# Fitting a nanobody to a Leptospira SCP-2 protein

How do you grip a surface where greasy and charged side chains sit side by side? That is the problem posed by our target, an SCP-2 sterol transfer family protein from Leptospira. The site mixes leucines and glutamates on a helix with a strand that offers backbone hydrogen bonds, so a binder has to cover carbon without stranding polar groups.

Every structure here is predicted, and every verdict on binding is computed from those structures rather than measured.

The target: MEADNMINSTILECLTLFQEKVNENPRMKTLLKNWNPIILVESNDLNDKYFLTIKDTRIVDIQNNYSEDINHLIHLRANSENIVSVFSGKLNPANAFLNGTLEVFAQEKDQIKLDAISLVLWGI

The starting nanobody: EVQLVESGGGVVQPGGSLRLSCVASRIIFSSHQFAWYRQTPGNQRDWLATITTQGLTAYADSVKGRFTVSRDNAKNTVYLQMNSLRPEDTALYYCRDTSGGYWGQGTLVTVSS

Numbering runs sequentially along each chain, without an antibody scheme. At the start, the binder's framework residues Y37 and W47 lie against the target's helix, CDR2 stretches from that helix to the strand and following loop, and CDR3 meets the strand at target R58 and V60. Every mutation is in the binder, and each mutant is built on the best design so far, the incumbent.

## L56→R and T98→A

We begin with L56 in CDR2, which rests on target N64, and T98 in CDR3, which rests on target Q19. If both mutations go in, the predicted verdict is severe impairment. The mutant finds no reliable pose. A long cation may fit poorly at 56, but we cannot separate that from the loss of threonine.

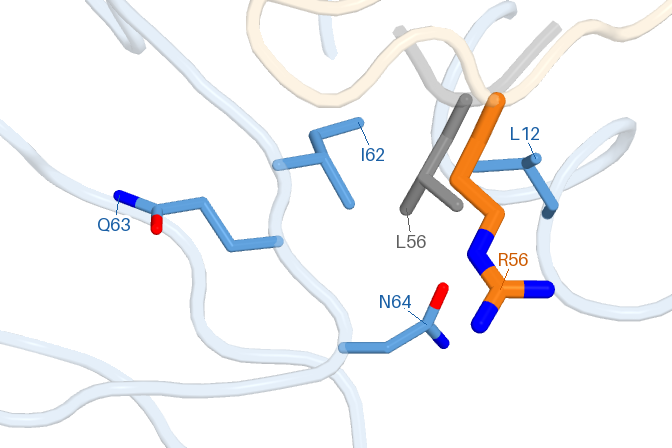
L56→R near target L12, I62, Q63 and N64, with the old side chain gray, the new one orange and the target blue. Here and below, any dashes link polar atoms that lie close in one sampled model; the text counts only contacts that most of the models share.

## T52→H

T52, in CDR2, only grazes target D61 and I62. After this mutation, the binder is predicted to hold on more tightly than the incumbent. Histidine hydrogen-bonds to target T16 and lies against I62, so its polar ring plausibly bridges helix and strand where threonine falls short. We carry H52 forward.

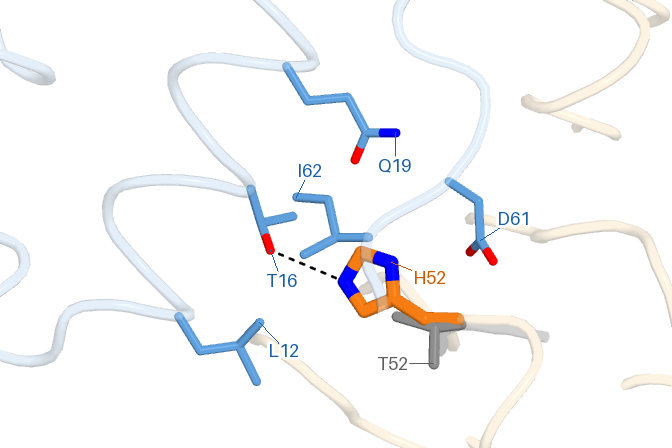
T52→H among target L12, T16, Q19, D61 and I62.

## R96→A and G100→K

Now to CDR3, where R96 brushes target E20 and N23, and G100 brushes target R58. Against the incumbent, this mutant roughly ties on predicted affinity. A96 has no lasting contact, while K100 forms a salt bridge with target D56. Exposed ion pairs compete with water, which may explain the lack of gain. The incumbent stays.

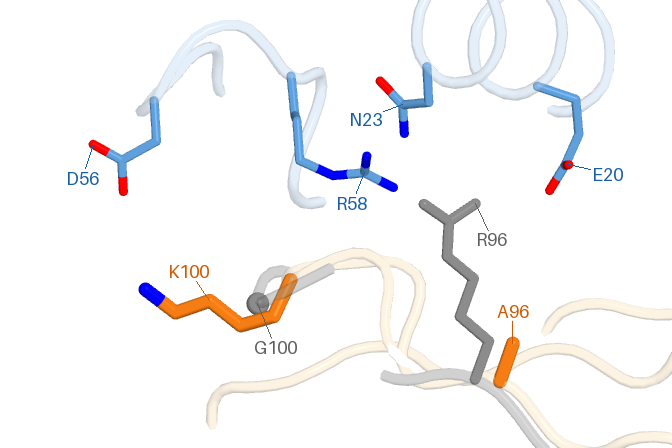
R96→A and G100→K with target E20, N23, D56 and R58.

## H52→T and G55→S

H52 links target T16 and I62, while G55, also in CDR2, has no regular partner. With these mutations, binding is expected to decrease. T52 touches I62 but loses the hydrogen bond to T16, and S55 adds no contact. The missing ring is the likelier cause, and we keep the incumbent.

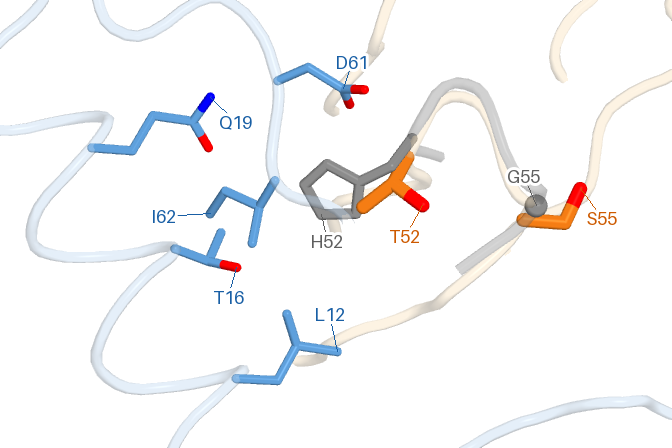
H52→T and G55→S near target L12, T16, D61 and I62.

## L56→Q, Y59→V and S99→D

In CDR2, L56 now lies against target L12, Q63 and N64, and Y59 skims target E13. In CDR3, S99 hydrogen-bonds to target R58 and the V60 backbone. If all three change, the prediction is heavy impairment, with no dependable pose. An aspartate may sit badly beside backbone carbonyls, but any of the three could be responsible.

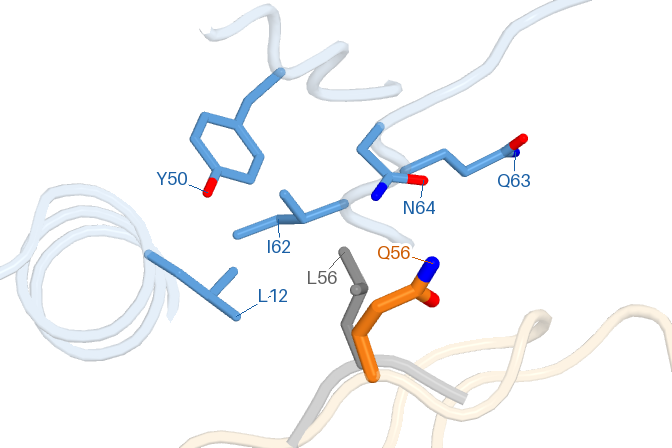
L56→Q laid onto the incumbent's pose, beside target L12, Y50, I62, Q63 and N64.

## Q54→L, L56→M and S99→H

Here L56 and S99 change along with Q54 in CDR2, which touches and hydrogen-bonds to target Q63. Afterwards, the modelled grip is looser than the incumbent's. M56 adds contact with target I62, but L54 cannot make the side-chain bond to Q63, and H99 loses the bond to the V60 backbone. Extra packing seems a poor trade for these polar links.

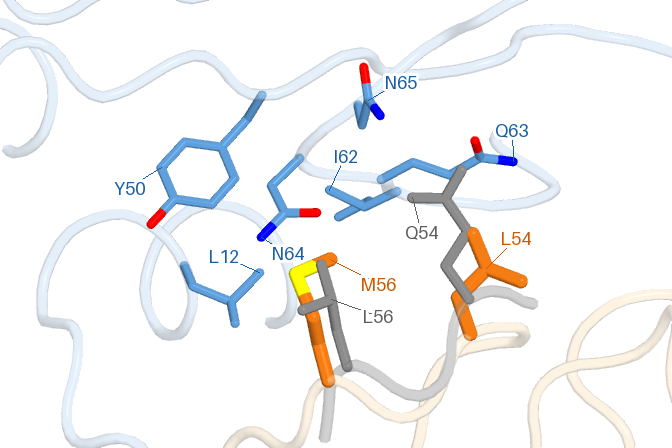
Q54→L and L56→M near target L12, I62, Q63, N64 and N65.

## Q54→F and S99→Q

Again we replace Q54, the partner of target Q63, and S99, the partner of target R58 and V60. This mutant loses to the incumbent on predicted affinity. F54 leans on Q63 without a hydrogen bond, Q99 lets go of V60, and the binder's T53 loses its hold on target D61. The aromatic ring may be pushing its neighbour off the strand.

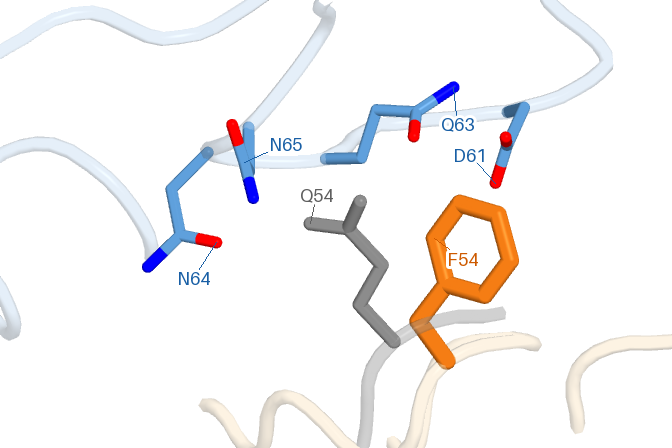
Q54→F beside target D61, Q63, N64 and N65.

## T53→S and R96→S

T53, in CDR2, touches target D61 and makes two hydrogen bonds to it, one through its backbone. R96 is only marginally near target E20 and N23. With these mutations, binding is expected to increase greatly. S53 keeps both bonds, S96 has no lasting contact, and the binder's Q33 gains contact with target V60. Less bulk may let the binder settle, but the contacts don't explain so large a gain or say which mutation earns it. Both go forward.

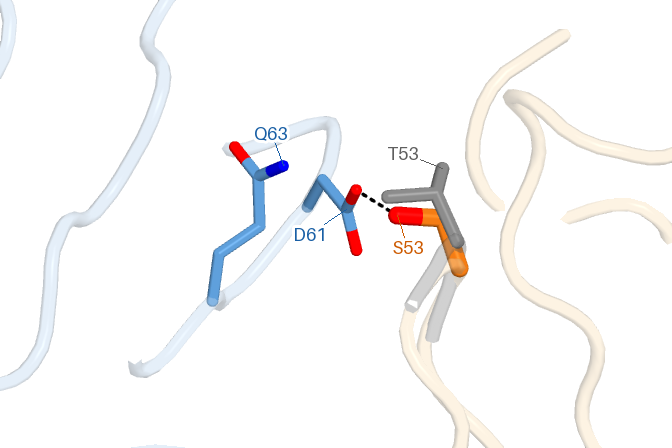
T53→S with target D61 and Q63.

## G100→L and G101→P

These two CDR3 glycines only graze target R58. If both are replaced, the computed verdict is essentially no change. L100 hardly reaches R58, P101 has no regular partner, and the binder's S99 drops its bond to the target V60 backbone. This edge of the interface looks tolerant. The incumbent stays.

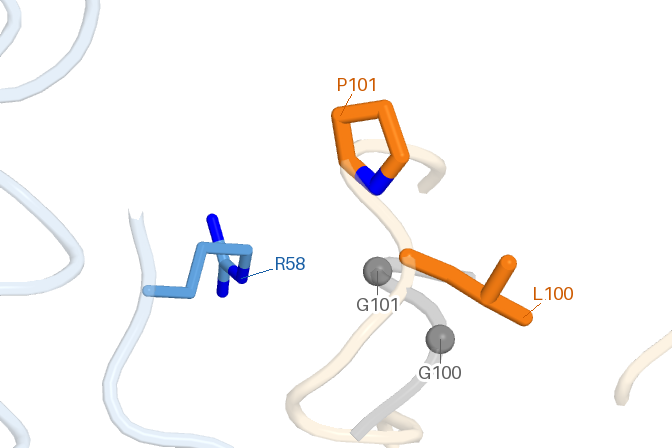
G100→L and G101→P near target R58.

## H52→T, Q54→N and Y59→L

Back in CDR2, H52 spans target T16 and I62, Q54 touches target Q63 and bonds to the backbone of N64 and N65, and Y59 skims target E13. After these mutations, the binder is predicted to hold more loosely. T52 gives up T16, the shorter N54 bonds to N64 but not N65, and L59 remains peripheral. The first two losses probably outweigh scattered gains elsewhere.

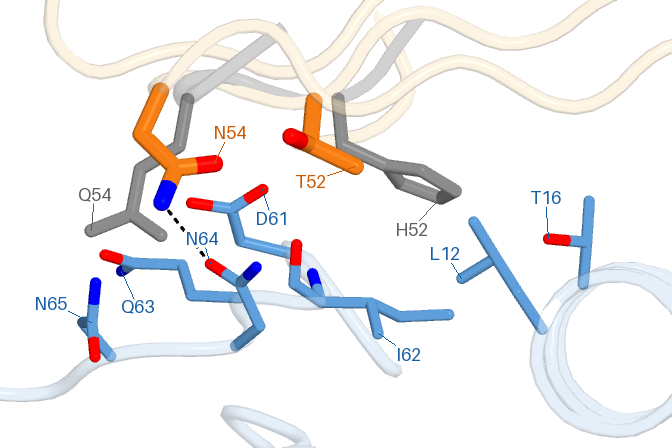
H52→T and Q54→N among target T16, I62, Q63, N64 and N65.

## H52→T and G100→L

H52 holds target T16 and I62, and G100 sits at the fringe of target R58. Against the incumbent, this mutant loses heavily on predicted affinity. T52 retains only I62, and the binder's Y37 loses its hydrogen bond to target E20. Since L100 was tolerated alongside P101, suspicion falls mainly on removing the histidine.

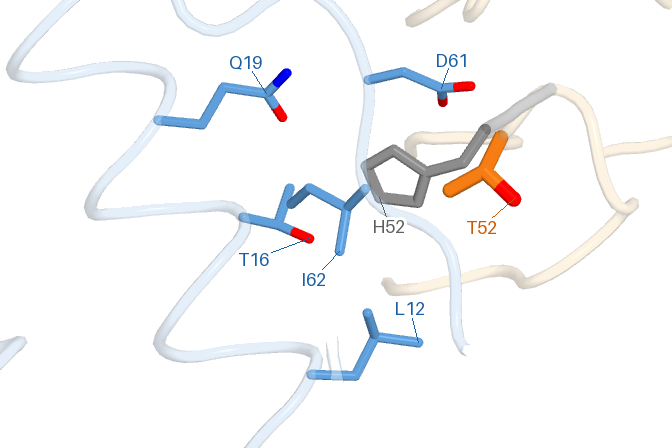
H52→T near target L12, T16, Q19, D61 and I62.

## A58→V, Y59→L and G101→P

The binder's A58, in CDR2, sits on target E13 and T16. Y59 and G101 lightly touch target E13 and R58, respectively. With all three mutated, binding is expected to increase. V58 extends to target L12, while L59 and P101 make little or no contact. Valine's extra methyl groups plausibly cover more of the helix, though this mutant alone cannot assign credit. All three are kept.

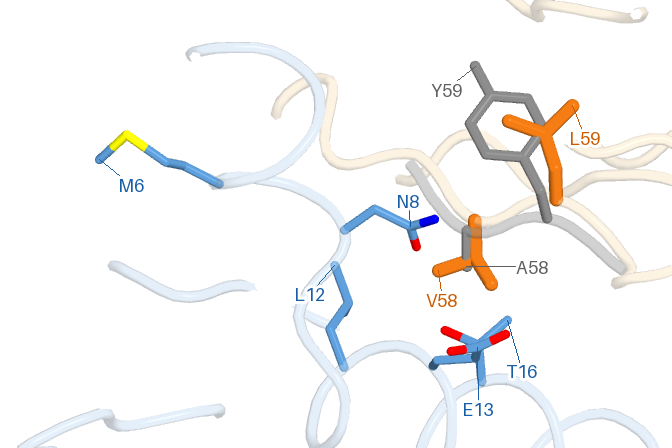
A58→V and Y59→L near target L12, E13 and T16.

## L56→N and G100→S

L56 rests on target L12, Q63 and N64, and the G100 backbone now hydrogen-bonds to target R58. If these mutations are introduced, the predicted verdict is improvement. Yet N56 touches only L12, and S100 merely grazes R58. The binder's T98 gains contact with target V60, but overall the contacts don't account for the result. This mutant becomes the incumbent.

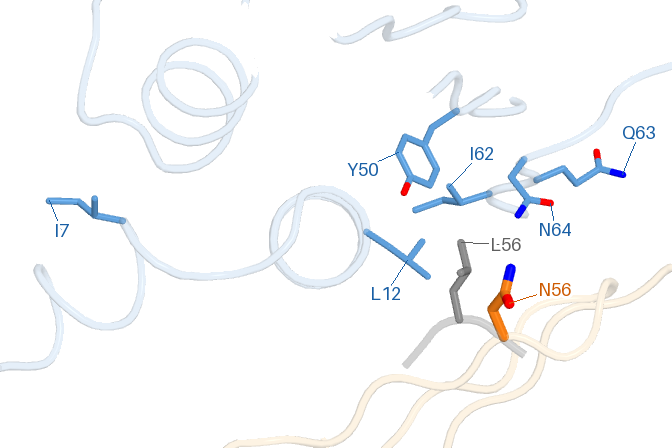
L56→N among target L12, I62, Q63 and N64.

## Q54→P, V58→Y and P101→S

Q54 engages target Q63 to N65, V58 covers target L12, E13 and T16, and P101 skims target R58. After these mutations, the binder is predicted to hold far more loosely, and no convincing pose emerges. Proline removes a hydrogen-bonding side chain and constrains the loop, while tyrosine may be too large against the helix. Either could be enough.

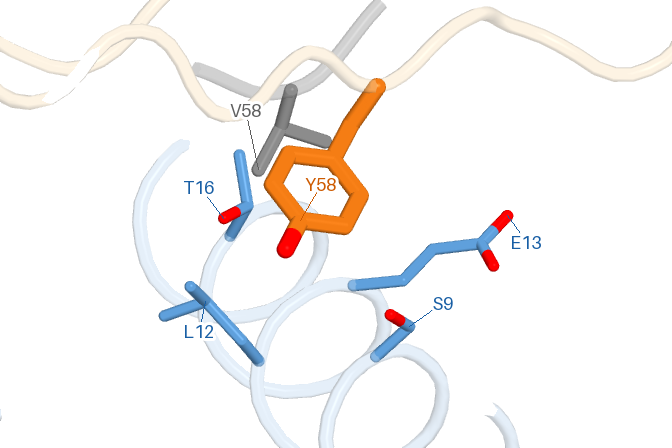
V58→Y near target S9, L12, E13 and T16.

## V58→A

Now V58, lying across target L12, E13 and T16, changes by itself. Against the incumbent, the mutant loses on predicted affinity. Alanine keeps E13 and T16 but no longer reaches L12. This isolates the valine's contribution, probably the burial of that leucine, so V58 stays.

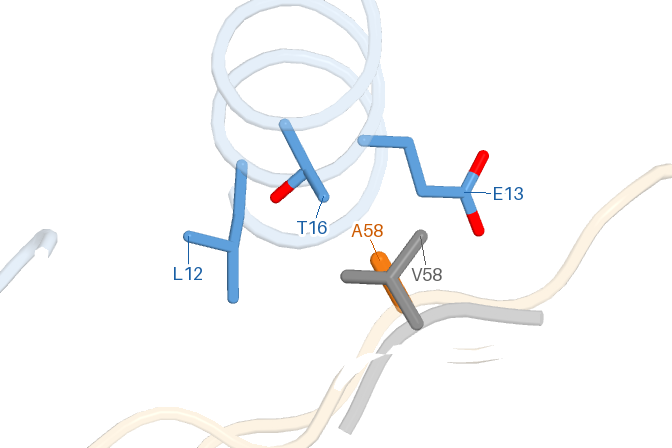
V58→A against target L12, E13 and T16.

## Q33→N and V58→Y

Q33, in CDR1, hydrogen-bonds to target Q19 and touches D61, while V58 sits on the target's helix. With these mutations, binding is expected to fall steeply, leaving no trustworthy pose. Both mutants carrying Y58 lose their pose, which suggests crowding, although N33 might also be too short to reach Q19.

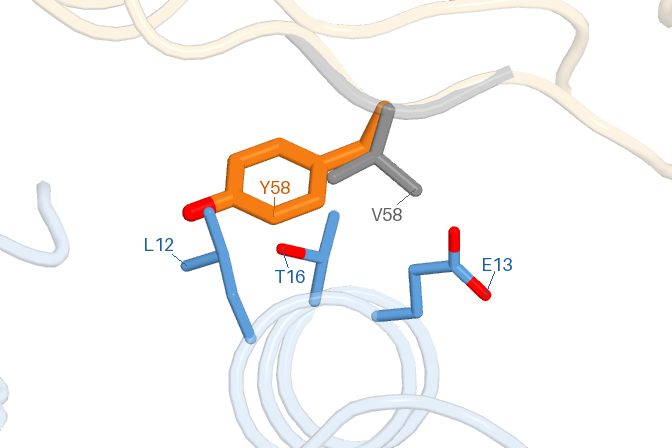
V58→Y laid onto the incumbent's pose, with target L12, E13 and T16.

## P101→G

P101 has only a glancing contact with target R58. If glycine returns, the computed verdict is about no change. G101 is just as peripheral, and although the binder's S99 and S100 gain hydrogen bonds to the target strand, added flexibility may offset them. The incumbent keeps its proline.

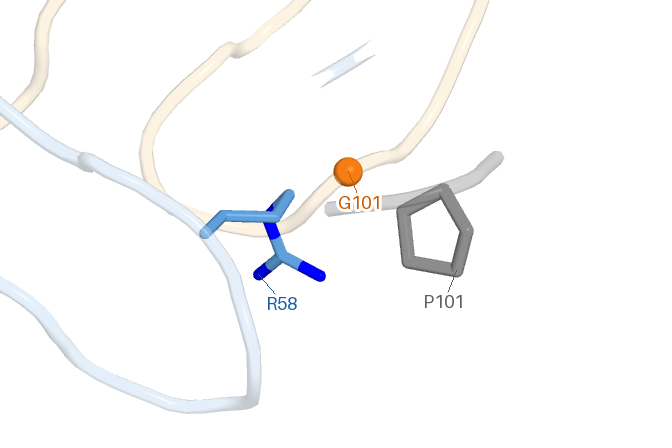
P101→G beside target R58.

## H52→S, Q54→Y and N56→E

H52 contacts target L12, T16 and I62, Q54 engages target Q63 to N65, and N56 touches target L12. After these mutations, the modelled grip is far weaker, with no reliable pose. Two hydrogen-bonding anchors change at once, and a negative charge arrives near an already acidic site. Any of these may contribute.

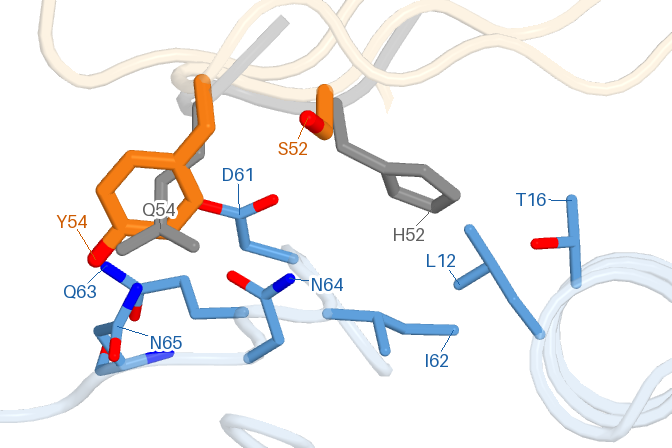
H52→S and Q54→Y laid onto the incumbent's pose, near target L12, T16, I62, Q63, N64 and N65.

## What this target wants

The best design overall is the incumbent established by L56→N and G100→S: EVQLVESGGGVVQPGGSLRLSCVASRIIFSSHQFAWYRQTPGNQRDWLATIHSQGNTVLADSVKGRFTVSRDNAKNTVYLQMNSLRPEDTALYYCSDTSSPYWGQGTLVTVSS

It also carries T52→H, T53→S, A58→V, Y59→L, R96→S and G101→P. Its interface is modelled with confidence, and its predicted binding is far better than the starting nanobody's.

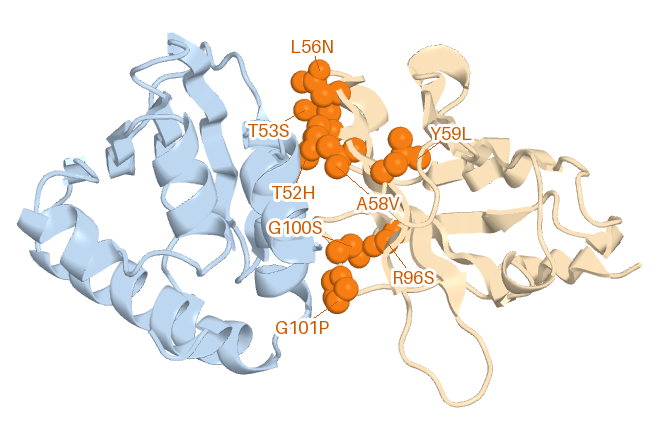
The final complex, with the target pale blue, the binder pale orange and side chains that differ from the start as orange spheres.

The predictions favor a closely fitted CDR2. The best-supported choices, each tested alone, are histidine at binder position 52, bridging target T16 and I62, and valine at 58, reaching target L12. They also favor a small hydroxyl at 53 for target D61, glutamine at 54 for the target's Q63 to N65 stretch, asparagine at 56 and serine at 96, though these were only changed in company.

Around that core, the binder's Q33 bonds to target Q19, Y37 and W47 engage target E20, K64 pairs with target E13, and T98 rests on target V60. Binder positions 100 and 101 appear forgiving.

The predictions argue against shrinking H52, replacing Q54 with a nonpolar or aromatic residue, or putting tyrosine at 58. Long or charged side chains at 56 and replacements for S99 appear only in losing mutants, always with other changes. Above all, the modelled site favors side chains of the right size and polarity over simply adding contacts.